# Designing a minibinder against a MobB domain-containing protein from Thermoprotei

Target, molybdopterin-guanine dinucleotide biosynthesis protein B (MobB) domain-containing protein, possibly one domain of it: MLLVAITGRKKSGKTRLAESLANTLSGKWKVAFMKHIHHAGEPLDRVGSDTYRLTEAGAKAVIGVSPDAIFLRAKMNGEDFDLALKLLEVVCSDCELVLIEGFHTLLSKRDEVTRIYVAQDDDEASSVAKESPAPSFIYCESCKIEEASGIKILKSVKELADVIEEMLVG

Binder, the 83-residue starting design: RRSFYLLLAIEFEPGDDDDDDDDLRKELISRLADFLLAAAEKEEEDDDDDDDDDDDDVEAIAQLAKKVGVKSASLSWYFYDDD

This is the structural model for those sequences.
């Protein structure tokens, strides 16, 4: 199961890139998703409210059921990236790729995670390429340079998808 | 204070037979809820005499997920600072 994280500054287009990449890859590969949200703006009680039937499961959890889907929302004592991965592995053992948005602090320590940094221009791309640890790749549609400090710069969803597919078959 | 929430969402493949899939999906979500609530109550330094129970629960969930057919899965972590 390949782990690919999409990182970047606020309003960099991370979410849009993650969605586009998922749409491109999901026709051929089975993809799971993970998102880490700091200071979430969405009310938790509204997730799935129009589509799901909601039932309480103990004091700390809510189950939502619809004809095609379920969700489980639980209050936790803390965040746990390894638990999150285990849950995805268990429910989707044939998932080949996990697309991750967020977890930037924890993921910088994880060599098994391929990190894609979304940059907005050549200056940002050059700056992040010099960080330690550096990202695996940089995504930048508007960049003119092709690489920075040995880090390849990908300029389209197709280029990014091609790189990820190389890792999936590899 | 800091509050943490986990949201796990599972989309299923279309079923071939309607009657058994609904029961299996209900069992899957029940076992997932039990597993997740148990994990939420554990502390980091929990001394555990019951390591084998977690493996059995995980295997049962995995087998159910295979039977019902999972099309996609997503997981979100949310957290808030109360300060």
């Amino acid at each position: 199961m390949l782990l690919v994280a999409i990182t970047g500054r606020k309003k960099s287009g991370k979410t849009r890139l993650a969605e586009s990449l998922a749409n491109t890859l999901s026709g051929k590969w089975k993809v799971a998703f993970m998102k880490h949200i700091h200071h979430a703006g969405e009310p938790l009680d509204r997730v799935g409210s129009d589509t799901y039937r909601l039932t309480e499961a103990g004091a700390k959890a809510v189950i939502g059921v619809s004809p095609d889907a379920i969700f489980l929302r639980a209050k936790m004592n803390g965040e746990d990236f390894d638990l999150a991965l285990k849950l995805l592995e268990v429910v989707c053992s044939d998932c080949e790729l996990v697309l991750i948005e967020g977890f930037h602090t924890l993921l910088s320590k994880r060599d098994e995670v391929t990190r894609i940094y979304v940059a907005q221009d050549d200056d940002e791309a050059s700056s992040v390429a010099k960080e330690s640890p550096a990202p695996s790749f940089i995504y930048c549609e508007s960049c003119k340079i092709e690489e920075a400090s040995g880090i390849k710069i990908l300029k389209s969803v197709k280029e990014l998808a091609d790189v990820i597919e190389e890792m999936l078959v590899g | 204070r800091r509050s943490f929430y986990l949201l796990l969402a599972i989309e299923f493949e279309p079923g071939d037979d309607d009657d058994d899939d609904d029961d299996l999906r209900k069992e899957l979500i029940s076992r997932l809820a039990d597993f997740l609530l148990a994990a939420a109550e554990k502390e980091e330094e929990d001394d555990d005499d019951d390591d084998d129970d977690d493996d059995d629960d995980v295997e049962a969930i995995a087998q159910l997920a295979k039977k019902v057919g999972v099309k996609s899965a997503s997981l979100s972590w949310y957290f808030y600072d109360d300060d």

The site centers on two target strands, Ala32–His38 and Ala69–Lys75, and the target helix running from Phe81 to Val91. Much of it is nonpolar: Phe33, Ile70, Leu72, Leu87, Leu88 and Val91 are typical. Its rim is more polar, with His38 and His39 on one loop and Asn77, Glu79 and Asp80 on another.

The binder met this surface with two strands and two helices. Its strand 1 (around Phe4–Phe12) paired with target residues Asp68–Met76, and its strand 2 (around Val70–Tyr80) paired with Phe33–His39. Helix 1 (around Arg25–Glu44) and helix 2 (around Val58–Lys66) added mostly nonpolar side chains.

Every structure and every outcome described here was calculated; nothing was measured in a laboratory. At each step, several changes were made to the working design, which was replaced only if the new version was predicted to be better.

1. Phe12→Pro + Arg25→Leu + Ala73→Pro + Ser74→Gly was predicted to be severely harmful, and the starting design remained the working design. Phe12, on strand 1, had paired through its backbone with target Asp68 and covered Ala69 and Ile70. The Arg25 side chain had hydrogen-bonded to the backbone of Pro67, while Ala73 and Ser74 had met Phe33. The changed complex could not be modelled with confidence, so its contacts cannot be read. One likely reason is that proline lacks the backbone N–H that strand pairing commonly uses.

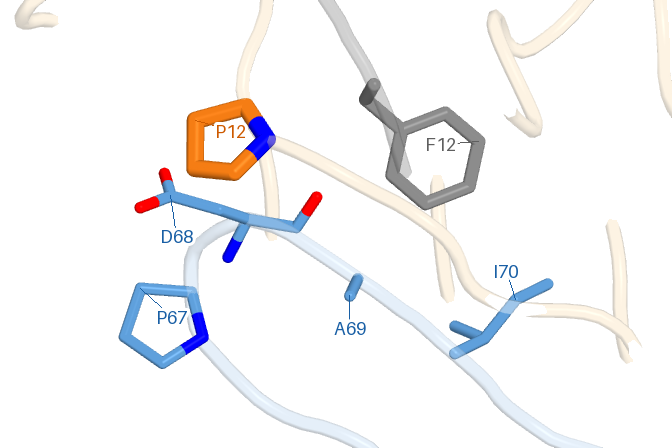
Phe12→Pro laid onto the earlier design's pose, near target Pro67, Asp68, Ala69 and Ile70, with the old side chain gray, the new one orange and the target blue. Dashes in these pictures mark polar contacts in a single prediction; the description keeps to bonds found in a majority of the models.

2. Tyr5→Phe + Ala65→Ser + Phe79→Tyr underperformed the working design in silico, so none of the three was kept. On strand 1, residue 5 exchanged target Leu44 for Thr55 and Arg73 while staying against Lys75. Ser65, on helix 2, still touched Val91. On strand 2, Tyr79 gained a hydrogen bond to His38 but lost Phe79's backbone pairing with Ile37 and His39. The contacts do not settle which change was responsible.

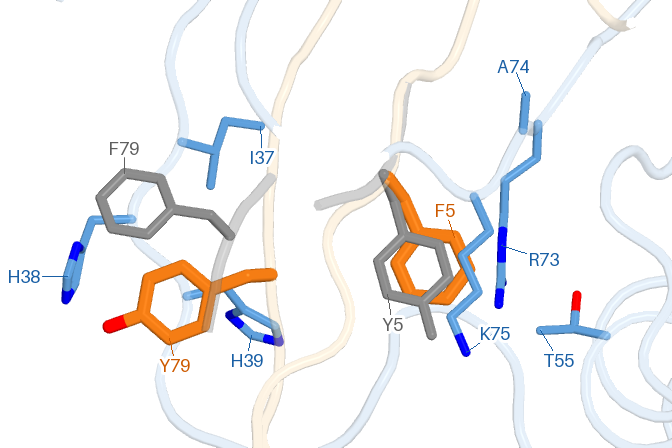
Tyr5→Phe and Phe79→Tyr, with target Ile37, His38, His39, Thr55, Arg73, Ala74 and Lys75.

3. Ile10→Tyr + Ala33→Val + Leu37→Gly + Lys71→Tyr was computed to be strongly unfavorable, and the working design stood. Ile10 had paired with target Ile70 through its backbone and packed against Ile70 and Val91. On helix 1, Ala33 had rested on Leu72 and Leu37 on Ala61; Lys71, on strand 2, had only grazed Lys30. No trustworthy placement emerged for the new version. Glycine removes Leu37's entire nonpolar side chain, which may have contributed.

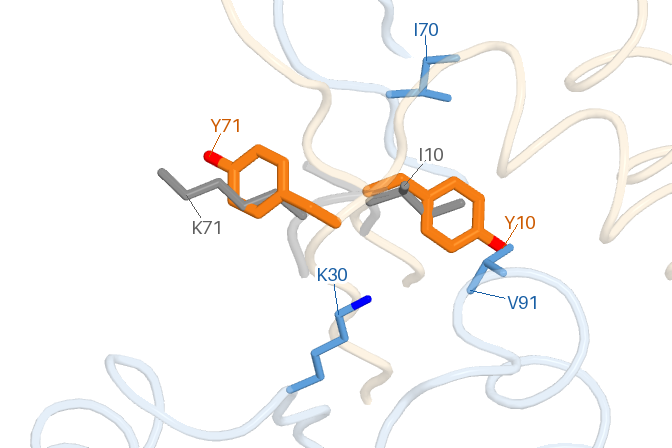
Ile10→Tyr and Lys71→Tyr, with target Lys30, Ile70 and Val91.

4. Phe4→Tyr + Leu32→Met + Glu41→Asp + Ser74→Asp fell far below the working design in silico and was dropped. Yet the modelled contacts looked healthy. Tyr4 kept its backbone pairing with target Met76 and its packing on Met76, Gly78 and Glu79. Met32 added Leu72 to Val91, and Asp41 formed a salt bridge with Lys60. Asp74 still lay against Phe33, where a negative charge beside a nonpolar ring is a possible, unproven, cause of the loss.

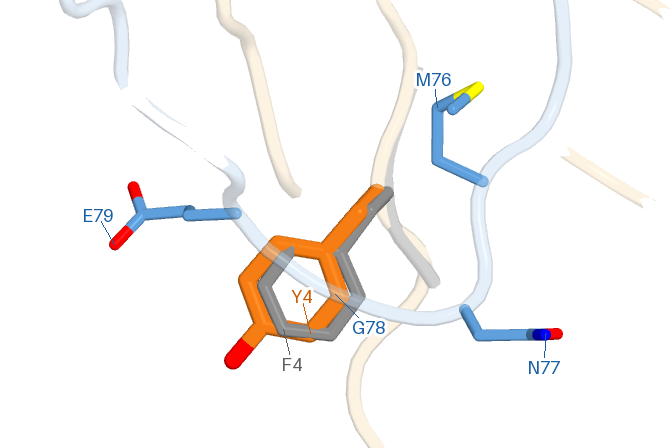
Phe4→Tyr, with target Met76, Asn77, Gly78 and Glu79.

5. Tyr5→Phe + Ile29→Ala + Leu36→Val was predicted to be helpful, and all three changes entered the working design. Phe5 now covered target Arg73 and Lys75. On helix 1, Ala29 still reached Ile63 and Ile70, while Val36 kept Leu72 but exchanged Ala74 and Met76 for Leu87. Nearby, Arg25 gained packing on Pro67, and Glu44 gained a hydrogen bond to Asn77. Smaller side chains at 29 and 36 may have eased crowding, but the three effects were not separated.

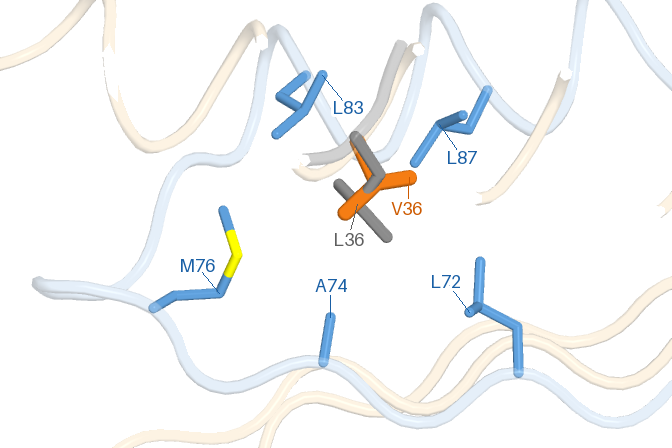
Leu36→Val, with target Leu72, Ala74, Met76, Leu83 and Leu87.

6. Leu7→Tyr + Ile10→Gln + Phe12→Met + Tyr80→Phe was predicted to be greatly harmful, leaving the working design as it was. Tyr7 kept target Phe71 and Arg73 and added Val47. Gln10 and Met12 preserved the backbone pairing and packing of the residues they replaced. At the end of strand 2, Phe80 lost Tyr80's firm contact with Pro43. Perhaps the polar Gln10 suited nonpolar Val91 poorly, though the contacts alone do not explain so large a drop.

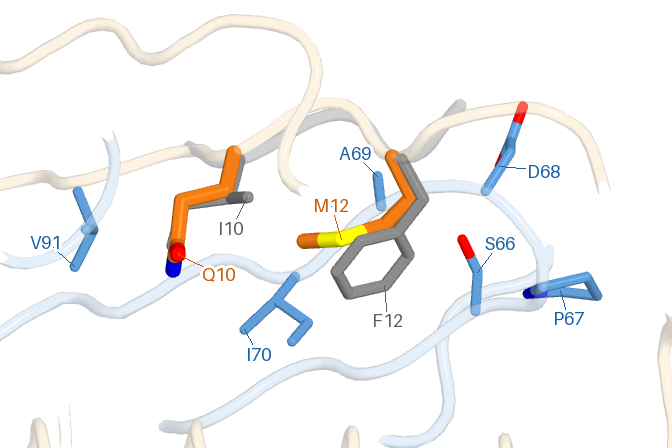
Phe12→Met and Ile10→Gln, with target Ser66, Pro67, Asp68, Ala69, Ile70 and Val91.

7. Leu32→Tyr + Ala33→Leu + Lys66→Gln + Ala73→Phe was computed to be harmless, about level with the working design, and was not adopted. On helix 1, Tyr32 added packing on target Leu87 and a side-chain hydrogen bond to its backbone, and Leu33 pressed more firmly on Ile63 and Leu72. Phe73 kept its pairing with Phe33 while covering Ala32, Leu87, Leu88 and Val91. Gln66 lost a faint contact with Ser93. Losses elsewhere, including Glu44's hydrogen bond to Asn77, may have offset these gains.

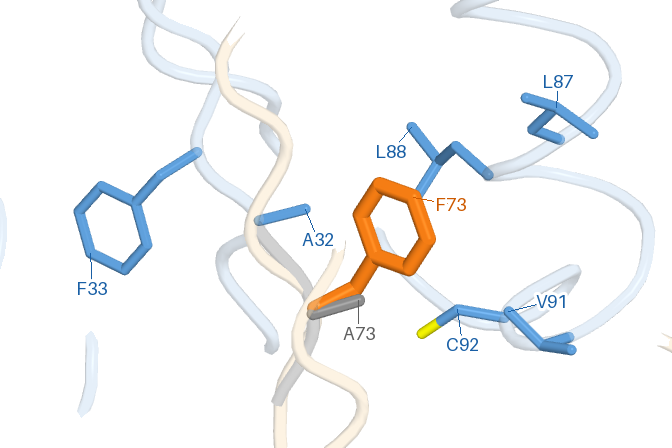
Ala73→Phe, with target Ala32, Phe33, Leu87, Leu88, Val91 and Cys92.

8. Ala65→Ser + Leu75→Val + Phe79→Tyr performed on a par with the working design in silico, and it too was set aside. Ser65 again touched target Val91. In the middle of strand 2, Val75 retained its backbone pairing with Phe33 and Lys35 and its packing on Ala84 and Leu88, giving up only Leu87. Tyr79 still paired with Ile37 and packed on His36 and His38. Valine is shorter than leucine but equally nonpolar, which probably explains why position 75 tolerated it.

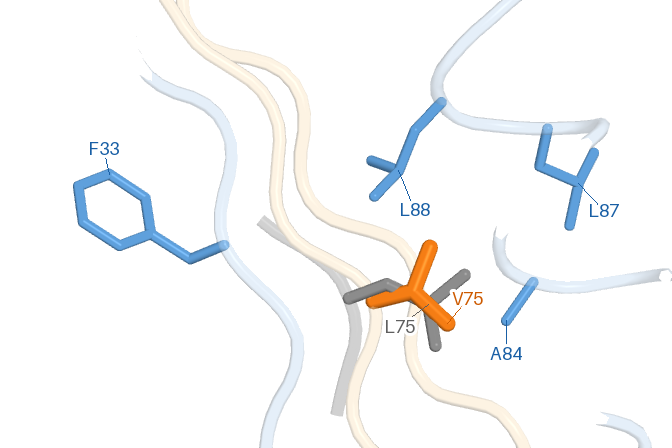
Leu75→Val, with target Phe33, Ala84, Leu87 and Leu88.

9. Phe5→Leu + Leu6→Ser + Phe12→Met + Ala62→Glu was predicted to be neutral, and the working design was retained. Strand 1 seemed to slip by one residue: Leu5 took over Leu6's backbone pairing with target Ala74 and its packing on Leu87, while Ser3 took over Phe4's pairing with Met76. Ser6 was left with only marginal contacts, and Met12 had none that lasted. Glu62, on helix 2, packed on Val90. The slip may have kept a nonpolar side chain against Leu87.

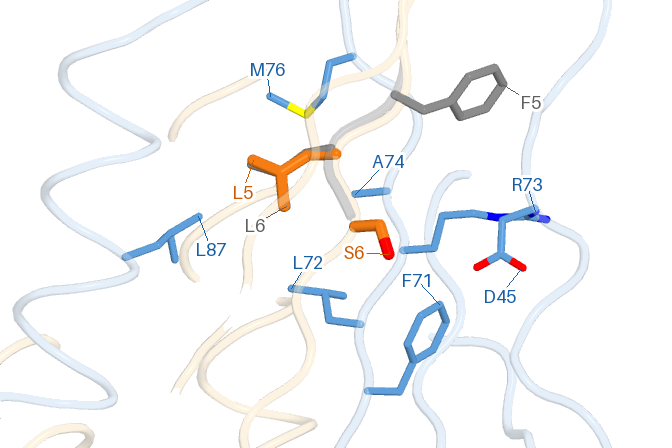
Phe5→Leu and Leu6→Ser, with target Asp45, Phe71, Leu72, Arg73, Ala74, Met76 and Leu87.

10. Val36→Met + Leu37→Ile + Val70→Ile + Tyr80→Phe was computed to be unfavorable, so the working design did not change. Met36 kept target Leu72 and Leu87 and added Ala74. Ile37 exchanged Lys60 for Ala57 while holding Ala61, and Ile70 preserved its backbone hydrogen bond to Lys30. Phe80 reached Ala40 and Gly41 as well as Pro43. The binder's Lys26 now lay near the target's Arg53, and repulsion between these positive charges may account for part of the decline.

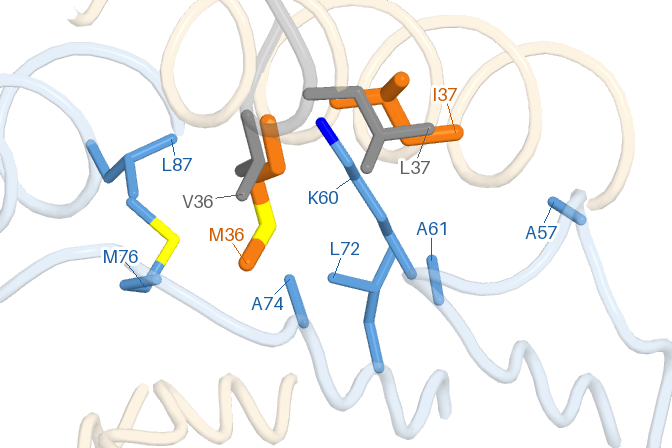
Val36→Met and Leu37→Ile, with target Ala57, Lys60, Ala61, Leu72, Ala74, Met76 and Leu87.

11. Phe4→His + Arg25→Gly + Leu32→Gln underperformed badly in silico, and the working design was kept. Phe4 had paired with target Met76 and covered Met76, Gly78 and Glu79. Arg25 had packed on Pro67 and hydrogen-bonded to its backbone, and Leu32 had lain against Val91. The new complex had no reliable predicted arrangement. Glycine has no side chain with which to replace Arg25's hydrogen bond, a plausible part of the cost.

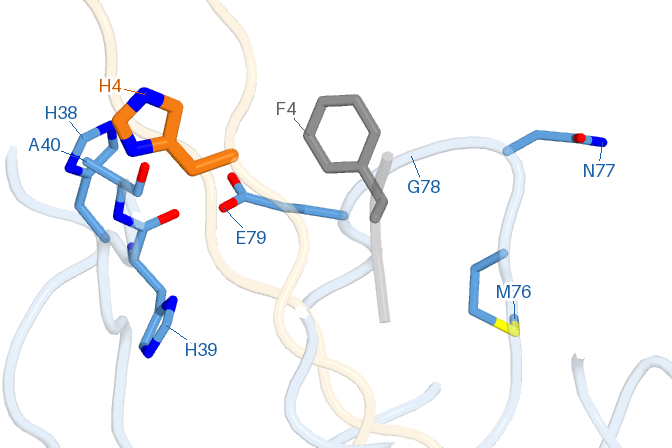
Phe4→His laid onto the earlier design's pose, near target His38, His39, Ala40, Met76, Asn77, Gly78 and Glu79.

12. Val58→Leu + Leu75→Val + Trp77→Met + Phe79→Tyr outperformed the working design in silico, and all four changes were carried forward. Leu58, on helix 2, kept target Lys86 and Val90. Val75 again gave up only Leu87. Met77 retained its backbone pairing with Lys35 and Ile37 and its packing on Glu79, Asp80 and Phe103, but left Met76 and Ala84. Tyr79 kept His38 and lost its backbone pairing. The contacts do not explain the gain. Since the changes at 75 and 79 had been neutral alongside Ala65→Ser, Val58→Leu or Trp77→Met may have mattered more.

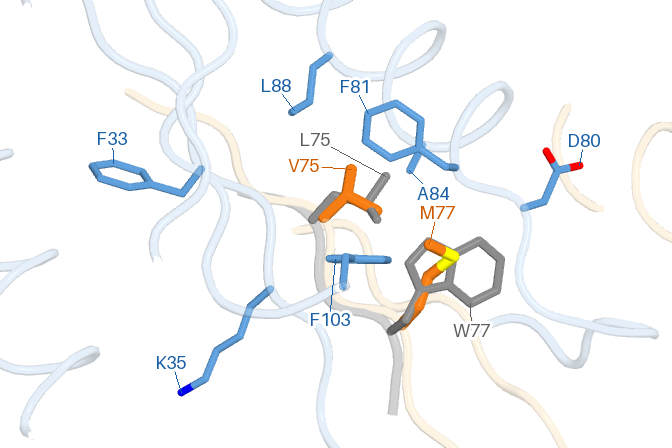
Trp77→Met and Leu75→Val, with target Phe33, Lys35, Asp80, Phe81, Ala84, Leu88 and Phe103.

13. Phe4→Asp + Ala9→Lys + Leu28→His was predicted to be very harmful and was rejected. Asp4 kept its pairing with target Met76 and gained a side-chain hydrogen bond to the backbone of Gly78, but lost Phe4's packing on Asn77, Gly78 and Glu79. Lys9 packed on Phe71, whereas His28 barely reached Ile70. A likely factor is that aspartate brought a negative charge close to Glu79, which is also negative.

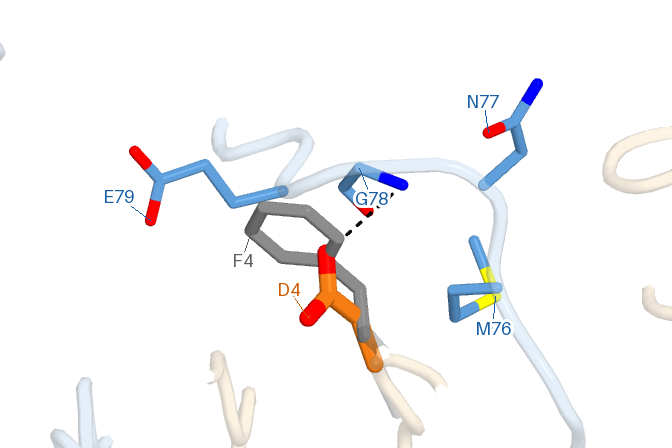
Phe4→Asp, with target Met76, Asn77, Gly78 and Glu79.

14. Leu7→His + Phe12→Tyr + Leu32→Ala + Val75→Lys was computed to be highly unfavorable, and the working design survived intact. Leu7 had packed on target Arg73, Phe12 on Asp68, Ala69 and Ile70, and Leu32 on Val91. Val75 had sat against Ala84 and Leu88. The model gave no dependable pose for the replacements. Lysine's positive charge is poorly suited to the nonpolar surroundings of position 75, which may have weighed heavily.

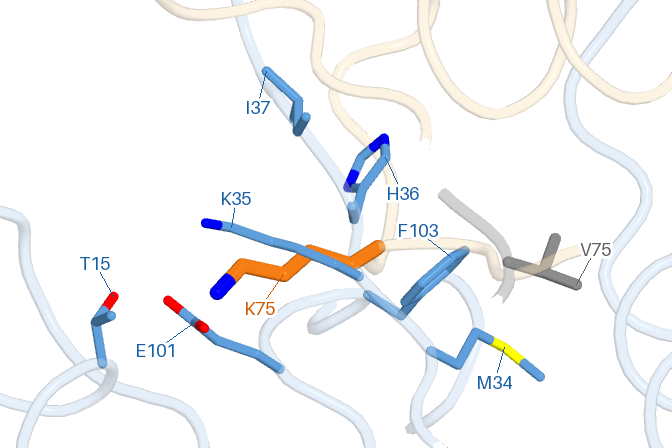
Val75→Lys laid onto the earlier design's pose, near target Thr15, Met34, Lys35, His36, Ile37, Glu101 and Phe103.

15. Leu8→Met + Arg25→Leu + Val70→Phe + Met77→Tyr was predicted to be markedly harmful, and none of it was retained. Met8 kept its pairing with target Leu72 but packed on Leu87 and Val91 instead. Phe70 covered Lys30, Cys92 and Cys95 but lost Val70's backbone hydrogen bond to Lys30. Tyr77 even added a side-chain hydrogen bond to the backbone of Asp80. Leu25 moved onto Val65 and Ile70; being nonpolar, it could not replace Arg25's hydrogen bond to Pro67, one probable source of the loss.

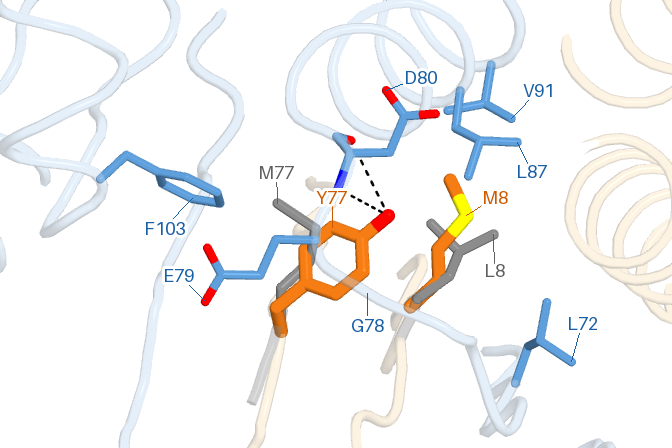
Met77→Tyr and Leu8→Met, with target Leu72, Gly78, Glu79, Asp80, Leu87, Val91 and Phe103.

16. Ile10→Val + Glu43→Gln + Ser74→Ala was computed to make no real difference, so the working design stayed in place. Val10 kept its backbone pairing with target Ile70 and its packing on Val91. Gln43, near the end of helix 1, formed side-chain hydrogen bonds to the backbone of Asn77 and Gly78. Ala74 still covered Phe33. Valine and alanine are both nonpolar, which fits their being tolerated at these positions.

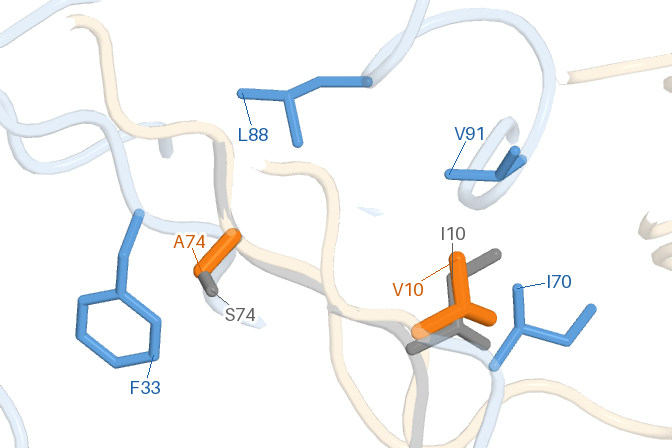
Ile10→Val and Ser74→Ala, with target Phe33, Ile70, Leu88 and Val91.

The best design overall was therefore the one adopted in step 12. It differed from the start by Tyr5→Phe, Ile29→Ala, Leu36→Val, Val58→Leu, Leu75→Val, Trp77→Met and Phe79→Tyr, and was predicted to be better than the starting design.

Final design, the binder: RRSFFLLLAIEFEPGDDDDDDDDLRKELASRLADFVLAAAEKEEEDDDDDDDDDDDDLEAIAQLAKKVGVKSASVSMYYYDDD

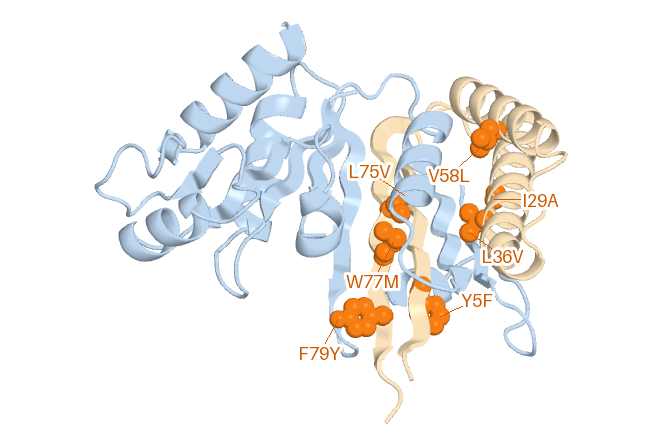
The whole final complex, with the target pale blue, the binder pale orange and the side chains that differ from the start shown as orange spheres.

## What this target wants from a binder

The predictions favor a binder that pairs with both target strands and covers the nonpolar surface between them and the helix. On strand 1, positions 4, 6, 8, 10 and 12 carry the pairing. Phenylalanine is the safest choice at 4, since tyrosine, histidine and aspartate there all belonged to heavily losing sets. Position 10 favors isoleucine or valine. Phenylalanine was retained at 12; methionine there appeared in one losing and one neutral set.

On strand 2, position 75 wants a modest nonpolar side chain such as valine, and 77 accepted methionine. Position 74 tolerated alanine against Phe33. Tyrosine at 79 appeared in losing, neutral and winning sets, so its own effect remains open.

On helix 1, the predictions favor small side chains at 29 and 36, leucine at 37 and arginine at 25; every set that replaced Arg25 lost heavily. Position 32 favors leucine, though tyrosine was tolerated in one set. On helix 2, leucine at 58 suits Lys86 and Val90.

What to avoid, on this evidence, is proline within the pairing strands, charge against Phe33, Ala84 or Leu88, and loss of the Arg25 contact with Pro67. Because changes were always made in groups, these remain well-supported suspicions rather than isolated effects. Good-looking contacts were no guarantee either: several sets kept most of theirs and were still predicted to be much worse.